Substitutions in a minibinder against a VOC domain-containing protein

The binder covers a surface of a VOC domain-containing protein that is built mostly from loops, with a short helical stretch and a few strand residues. Aromatic side chains lie beside a glycine-containing loop that carries two aspartates, and lysines and arginines make up another part of the site. The binder, 94 residues long, meets this surface mainly with its first helix and first strand.

Target sequence: MKGLIHHIEIYVSNLEESANFWRWFLEGLGYTSYQEWESGCSFKLGDTYIVFVQAEDRFLDVPYHRCRVGLNHLAFHAESRQHVDEMTEKLKSRGVKILYADQHPFAGGDDYYAVYFEDPDRIKVELVAPE

Starting binder sequence: GDSFENMTPAEREEQEDDYLWLIGHRLQELLQRARRRRAAGDRGPPLTVSYLVTPSLAPRVLALVARAAAAGDRVSAVQFRNREGRTVVRIAAR

Structure prediction before any mutation:
Amino acid sequence: MKGLIHHIEIYVSNLEESANFWRWFLEGLGYTSYQEWESGCSFKLGDTYIVFVQAEDRFLDVPYHRCRVGLNHLAFHAESRQHVDEMTEKLKSRGVKILYADQHPFAGGDDYYAVYFEDPDRIKVELVAPE
Amino acid sequence: GDSFENMTPAEREEQEDDYLWLIGHRLQELLQRARRRRAAGDRGPPLTVSYLVTPSLAPRVLALVARAAAAGDRVSAVQFRNREGRTVVRIAAR
């Protein structure tokens, strides 16, 4: 698969918290656990995987911010609008911050059905239904 | 709900900037679709998308659209209140 993303590696401030959130979320999208070691874990769907690594203390003085140079957000395909709705309710029940709540599920416009939320480091995550 | 009641002024500004960035990204996708349709000879009605926005965010969205129009895209926007009294910006591209 030429040119497709093979994997993404994300450093996180607290691996235990991040792994708890991302395992739950990614398994809800069909990912399965792939690697696990003392300072990291990963989840795989098809030929793509996502890695989470505990950042060292010396790099925690500047927290992630989605509007600084770097990653703004990650977006994932949902199966349907119903899948977005079901995940939205699960996110709320876990106390996850839903972004743009006043505009949900049309924050991206009235032709774009999605939920936006934050992970434990305030990384923005998007789950978007097909047209 | 969780609108402005529990946010500092700095947190409110951050949230508005973040949403404006989202709308800007979606605007570029709308413009790309309009350009592709025009290049293919499609003369259908304008492509439209509406956004619920705060009154303070509305002029910033209009400014994004005005910049795209000045840069040569066939795009316009109108601001109105919907039946629930909420501010809406509707963007049309062709």

All structures here are predicted, and the binding outcomes are computed from their interfaces rather than measured. Each candidate is made from the reference, meaning the best design so far, and its substitutions are carried forward only if it does better.

Consider Tyr19Asn with Leu52Arg. Relative to the starting design, predicted affinity is essentially neither raised nor lowered. Tyr19, in the binder's first helix, rests against target Tyr100, Gln103 and Ala107 and hydrogen bonds to the Ala107 backbone. The smaller asparagine still touches Tyr100 and bonds to Gln103, while binder Leu22 gains contact with target Gly108, which may offset the loss of the ring. Binder position 52, in the first strand, only grazes the target with either side chain.

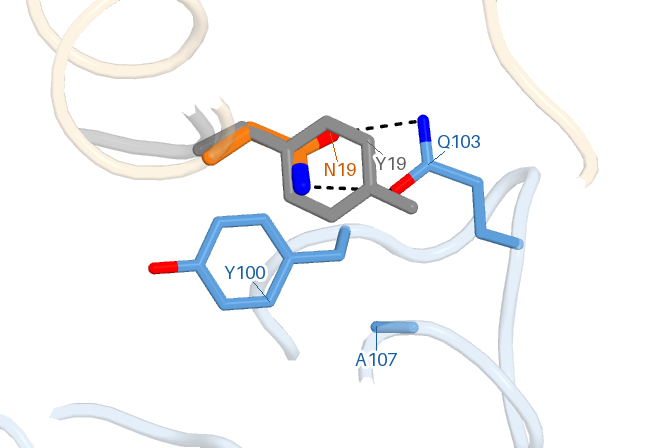
Tyr19Asn near target Tyr100, Gln103 and Ala107, with the old side chain gray, the new one orange and target residues blue. Here and below, any dashes link polar atoms that lie close in one sampled model; the text follows the consensus of the predictions, so the two can differ.

The Arg26Val candidate's predicted affinity sinks far below that of the reference. From the first helix, Arg26 forms a salt bridge with target Asp111, hydrogen bonds to the Gly108 backbone and lies against Gly108 and Tyr112. A short, uncharged valine side chain can supply neither polar interaction. That is a plausible cause, although the candidate cannot be placed reliably on the target.

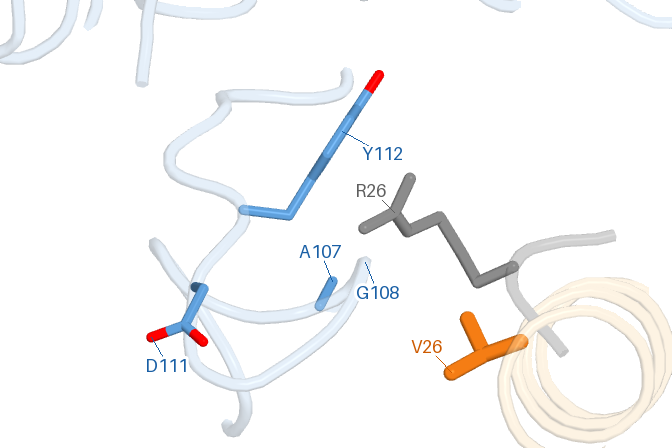
Arg26Val beside target Ala107, Gly108, Asp111 and Tyr112.

Arg83Ala is predicted to leave complex formation about as it was. This binder loop position makes no lasting contact with the target as arginine or alanine, so removing the charge appears to cost the interface nothing.

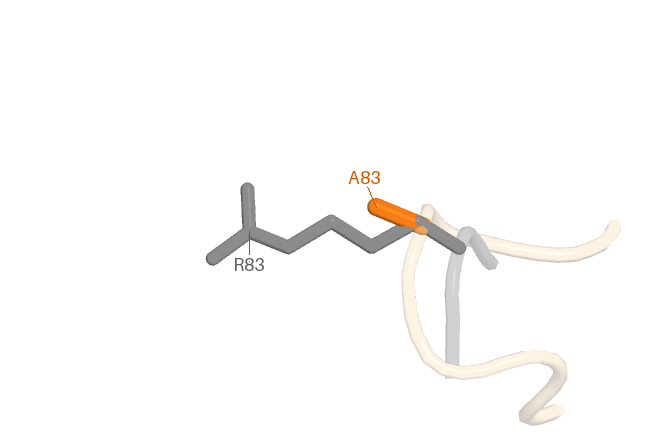
Arg83Ala, with no target residue close enough to be drawn.

In terms of modelled binding, Asp18Ala with Val49Met is a large step backward. Asp18, in the first helix, pairs its charge with target Arg66 and Lys124 and hydrogen bonds to Tyr100. Val49, in the first strand, sits against target Gly109 and Asp111. Alanine removes the carboxylate and methionine may fit the loop poorly, but no dependable complex emerges, and the two effects cannot be separated.

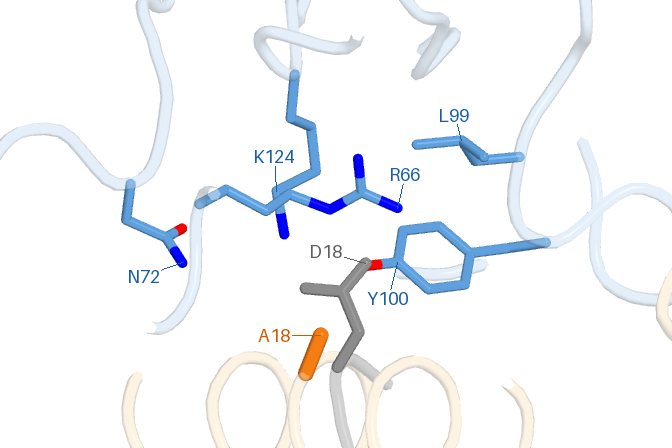
Asp18Ala among target Arg66, Asn72, Tyr100 and Lys124.

Consider Phe4Tyr with Ser50Arg. Predicted affinity is raised, and this candidate becomes the reference. Ser50, in the first strand, already holds target Asp110 through backbone hydrogen bonds. Arginine preserves these, lies along the aspartate and adds a salt bridge to it. Binder position 4, in a loop, has no persistent target contact before or after. The new charge pair is the more visible explanation, though neither substitution is tested alone.

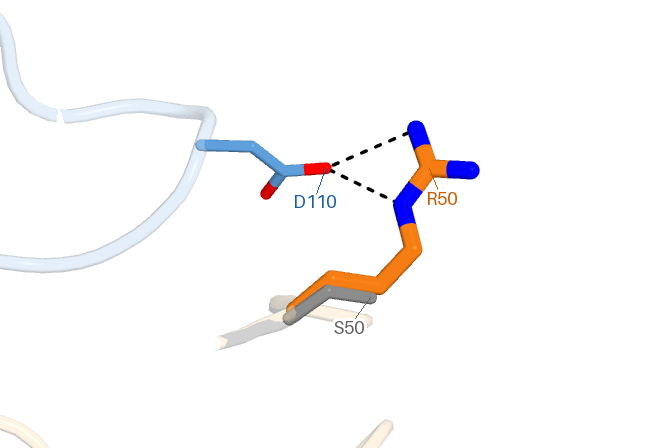
Ser50Arg next to target Asp110.

With Arg50Met and Arg86Leu, computed affinity falls below the reference. Methionine still lies against target Asp110, but the salt bridge and the hydrogen bond between the two backbones are gone. In the binder's third strand, Leu86 gives up the faint contact that arginine makes with target Asp102. The result fits a role for positive charge opposite Asp110, although either substitution could contribute.

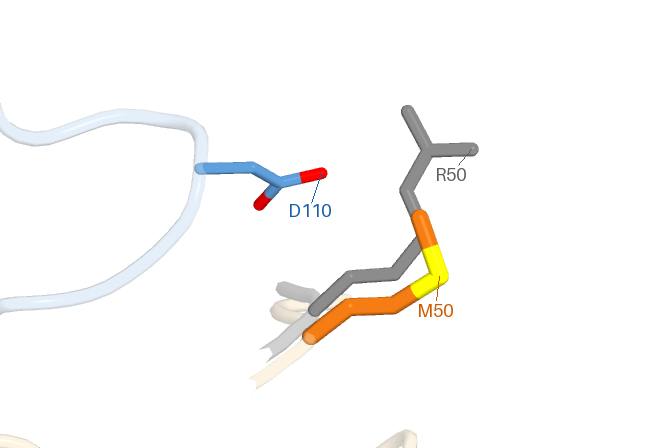
Arg50Met next to target Asp110.

Asp18Met is expected to disfavor complex formation. Methionine touches target Arg66 and Cys67, but it cannot reproduce the aspartate's salt bridges to Arg66 and Lys124 or its hydrogen bond to Tyr100. Binder Trp21 also loses contact with target Asn72 and His73. As a single substitution, this suggests that nonpolar contact is a poor exchange for a carboxylate at this basic patch.

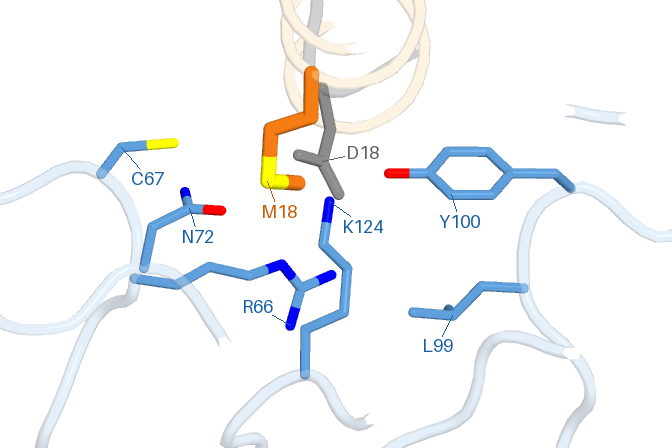
Asp18Met among target Arg66, Cys67, Tyr100 and Lys124.

For predicted binding, Val49Ile is a large step down from the reference. The binder's valine rests on target Gly109, and isoleucine keeps that contact while also reaching Asp111. The contacts do not explain so large a loss from one added methylene group. Even a conservative substitution can be costly at an interface.

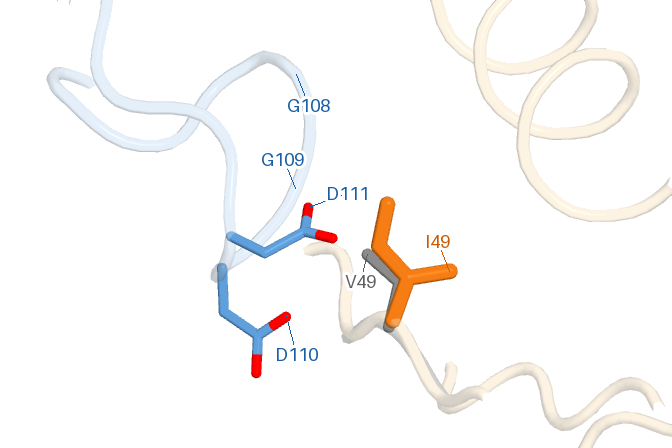
Val49Ile beside target Gly108, Gly109, Asp110 and Asp111.

Consider Asp18Ile with Leu52His. Modelled affinity is greatly lowered, and the binder finds no well-defined position on the target. Isoleucine has no way to maintain the polar links to target Arg66, Lys124 and Tyr100, whereas binder Leu52 has only glancing contacts with target Asp102 and Gln103 to lose. The earlier substitutions at position 18 make the missing carboxylate a reasonable suspect, without clearing the histidine.

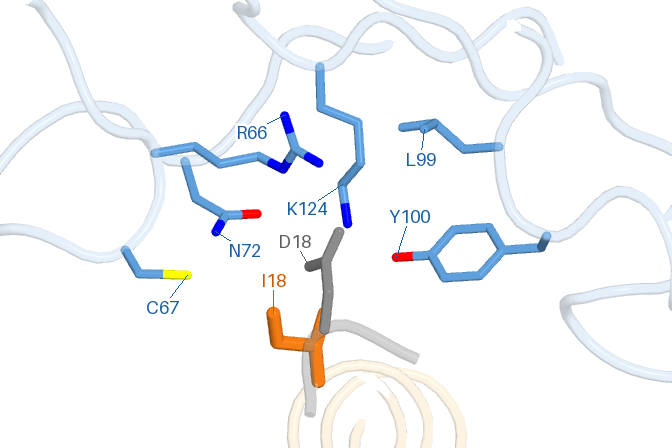
Asp18Ile among target Arg66, Cys67, Tyr100 and Lys124.

The candidate carrying Val49Ser and Tyr51His drops far below the reference in predicted affinity. Both positions are in the first strand and face the target's glycine pair. Serine trades valine's contact with target Gly109 for a hydrogen bond to Asp111. Histidine still touches Gly109 but loses the tyrosine's packing against Gly108 and its hydrogen bond to that residue's backbone. Glycines leave the main chain exposed, and the smaller, more polar pair may cover it less well. New contacts along the binder's helix do not make up the difference.

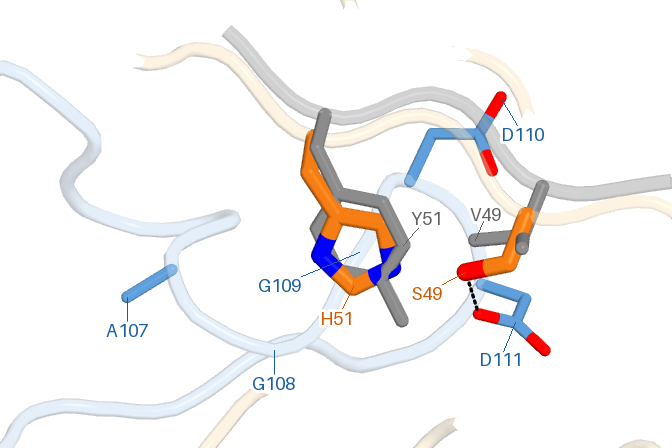
Tyr51His and Val49Ser along the target loop from Ala107 to Asp111.

Val49His with Arg50His is predicted to strongly disfavor complex formation. Binder His49 loses the contact with target Gly109 and only brushes Asp110 and Asp111. His50 still touches and hydrogen bonds to Asp110, but without the salt bridge or the bond between backbones. Histidine is mostly uncharged at neutral pH, so it is probably a weak stand-in for arginine. The strand seems to lose its grip on the loop, and a new salt bridge from binder Arg86 to target Asp102 does not rescue it.

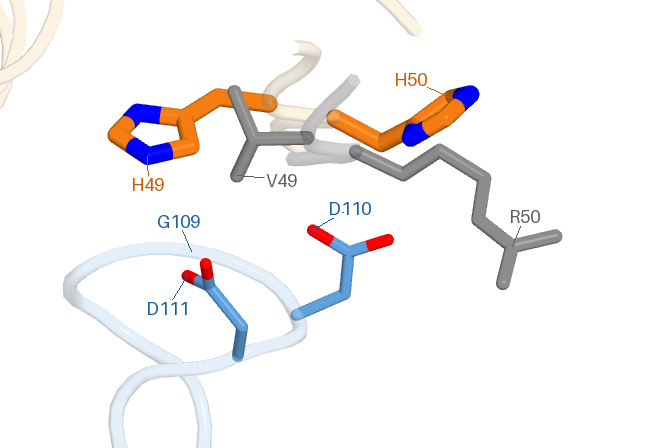
Arg50His and Val49His beside target Gly109, Asp110 and Asp111.

In terms of computed binding, Glu5Asp with Arg86Pro is a large setback. Binder Glu5 lies in a loop with no stable target contact, and Arg86 only skims target Asp102, so the contacts do not account for the failure to yield a reliable complex. Proline lacks a backbone amide hydrogen and may disrupt the third strand, but that is an inference, and the substitutions are not separated.

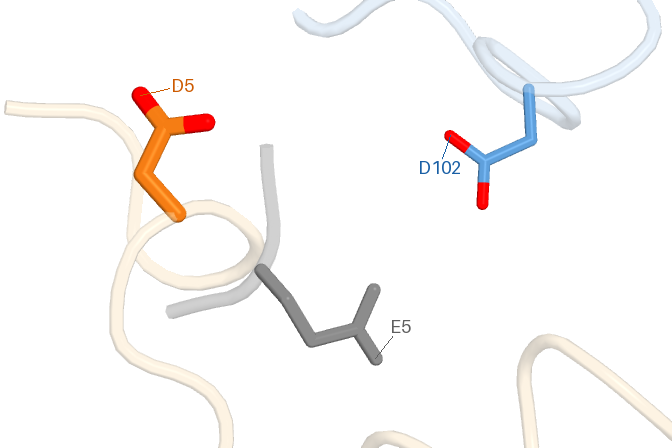
Glu5Asp near target Asp102, with the candidate laid onto the earlier design's pose.

Consider Arg26Tyr with Arg50Asp. Relative to the reference, predicted affinity is sharply lowered. Binder Tyr26 stays against target Gly108 and Tyr112 and finds hydrogen bonds to Tyr116 and Glu126, but it loses the bond to the Gly108 backbone and the salt bridge to Asp111. Binder Arg33 also loses its bridge to Asp111. Asp50 retains the backbone bonds while placing a negative charge close to target Asp110. Together the changes appear to undo the charge match with this acidic loop.

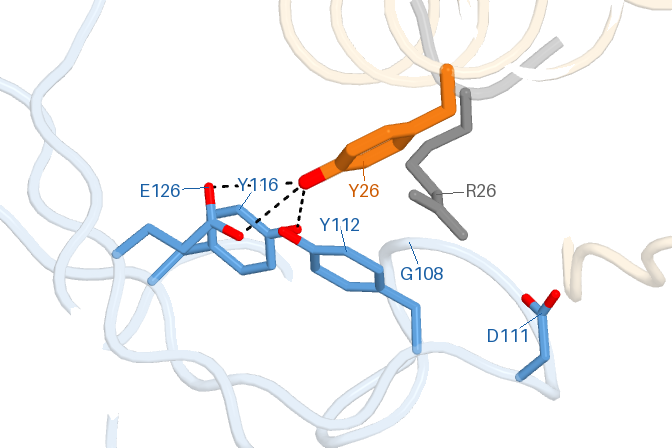
Arg26Tyr among target Gly108, Asp111, Tyr112, Tyr116 and Glu126.

The Trp21Asn candidate's predicted affinity rises above the reference, which it now replaces. Trp21, in the first helix, leans on target Asn72 and His73, while asparagine makes no consistent contact. Nearby, binder Asp18 gains a hydrogen bond to target Asn72 and contact with Cys67 but stops packing against Tyr100, and binder Leu22 loses contact with target Ala107. The helix may settle a little differently, though the contacts give no clear reason for the gain.

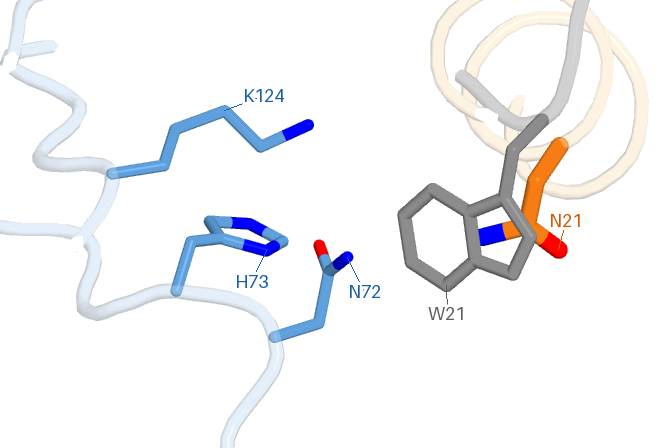
Trp21Asn near target Asn72, His73 and Lys124.

Val49His, this time alone, is expected to disfavor complex formation. Histidine hydrogen bonds to target Asp111 in place of valine's packing against Gly109 and Asp111, and neighboring binder Arg50 loses its backbone-to-backbone bond with target Asp110. Gains elsewhere, including a backbone hydrogen bond from binder Leu52 to target Gln103, do not compensate. Valine may help seat the strand against the loop in a way that histidine does not.

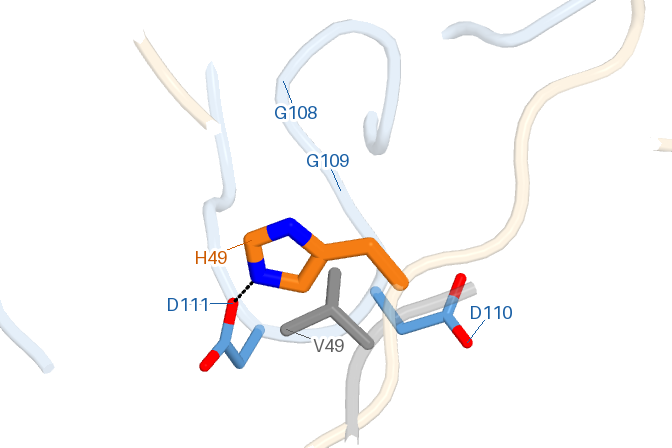
Val49His beside target Gly108, Gly109, Asp110 and Asp111.

For modelled binding, Glu14Tyr with Arg86Asn is a step backward. Glu14, in the first helix, hydrogen bonds to target His65. Tyrosine spreads over His65, Arg66, Cys67 and Arg122 and bonds to Arg66, while binder Glu11 gains salt bridges to target Lys97 and Arg122. Binder Asn86 loses the arginine's hydrogen bond to the backbone of target Asp102. That loss, or the removal of an acid from basic surroundings, may outweigh the broader contact.

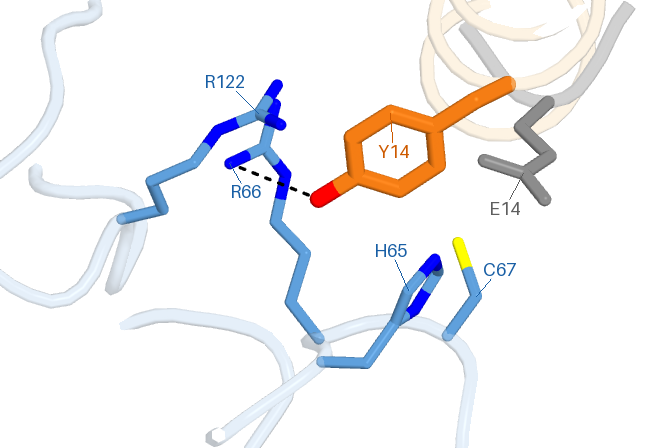
Glu14Tyr among target His65, Arg66, Cys67 and Arg122.

Consider Thr48Tyr. Predicted affinity stays about level with the reference. At this position in the first strand, threonine and tyrosine both make only marginal contact with target Asp110, so the larger ring appears to find nothing useful to rest on.

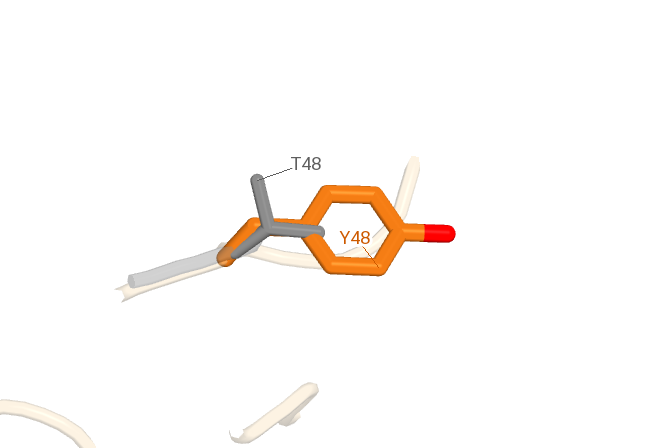
Thr48Tyr, with no target residue close enough to be drawn.

With Gln15Phe and Asn21Trp, computed affinity rises above the reference, and both substitutions are kept. In the first helix, Gln15 scarcely reaches target Tyr100, whereas phenylalanine packs against it, as suits two aromatic side chains. The restored Trp21 has no sustained target contact. Binder Asp18 returns to packing against Tyr100 and leaves target Cys67 and Asn72. Binder Glu14 exchanges its bond to target His65 for a salt bridge with Arg122, and binder Tyr4 gains a backbone hydrogen bond to target Asp102. The aromatic contact is a plausible source of the gain, but it is not tested alone.

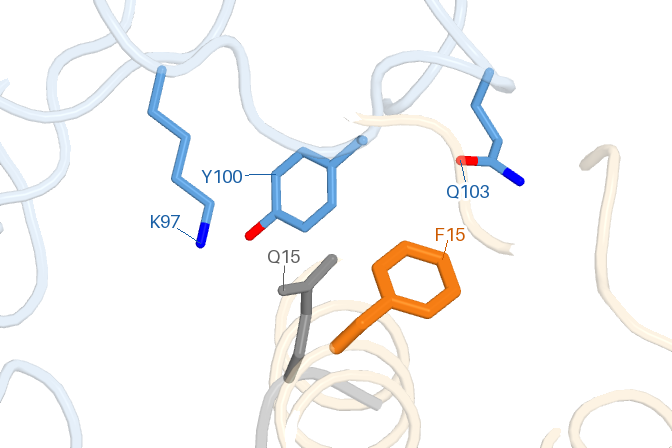
Gln15Phe near target Lys97, Tyr100 and Gln103.

This last candidate is the best design overall. It is predicted to bind far better than the start, and its interface is modelled with confidence. It differs from the start by Phe4Tyr, Gln15Phe and Ser50Arg, since position 21 has returned to tryptophan.

Final binder sequence: GDSYENMTPAEREEFEDDYLWLIGHRLQELLQRARRRRAAGDRGPPLTVRYLVTPSLAPRVLALVARAAAAGDRVSAVQFRNREGRTVVRIAAR

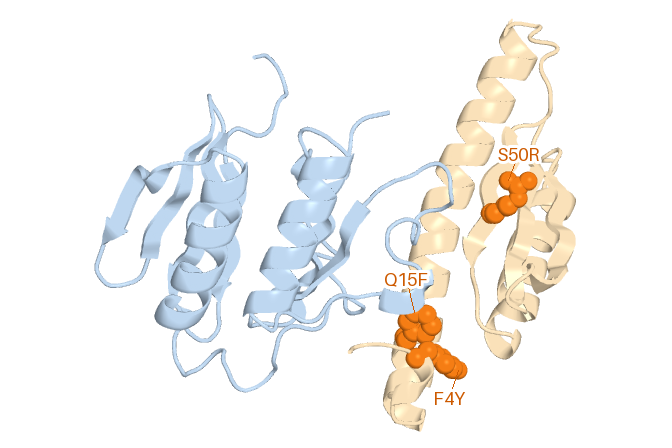
The whole final complex, with the target pale blue, the binder pale orange and the side chains that differ from the start as orange spheres.

The predictions favor a binder that matches both charged regions of this target. At the basic patch, binder Asp18 pairs with target Arg66 and Lys124, and Glu14 with Arg122. At the acidic loop, binder Arg26 and Arg33 pair with target Asp111, and Arg50 with Asp110. Single substitutions support Asp18 and Arg26 directly, while the evidence for Glu14 and Arg50 comes from paired changes, and Arg33 is never varied.

The favored design also surrounds target Tyr100 with aromatic and nonpolar side chains, namely binder Phe15, Tyr19 and Leu22, and covers the target's glycine pair with Val49 and Tyr51. Position 49 is exacting, with valine preferred to both isoleucine and histidine. Binder positions 48 and 83 tolerate the substitutions tried, as do 19 and 52 when changed together, and position 21 shows no settled preference. The predictions argue against nonpolar replacements for Asp18, removing the arginines that face the acidic loop, placing an acid opposite target Asp110 and, more tentatively, putting proline in the third strand.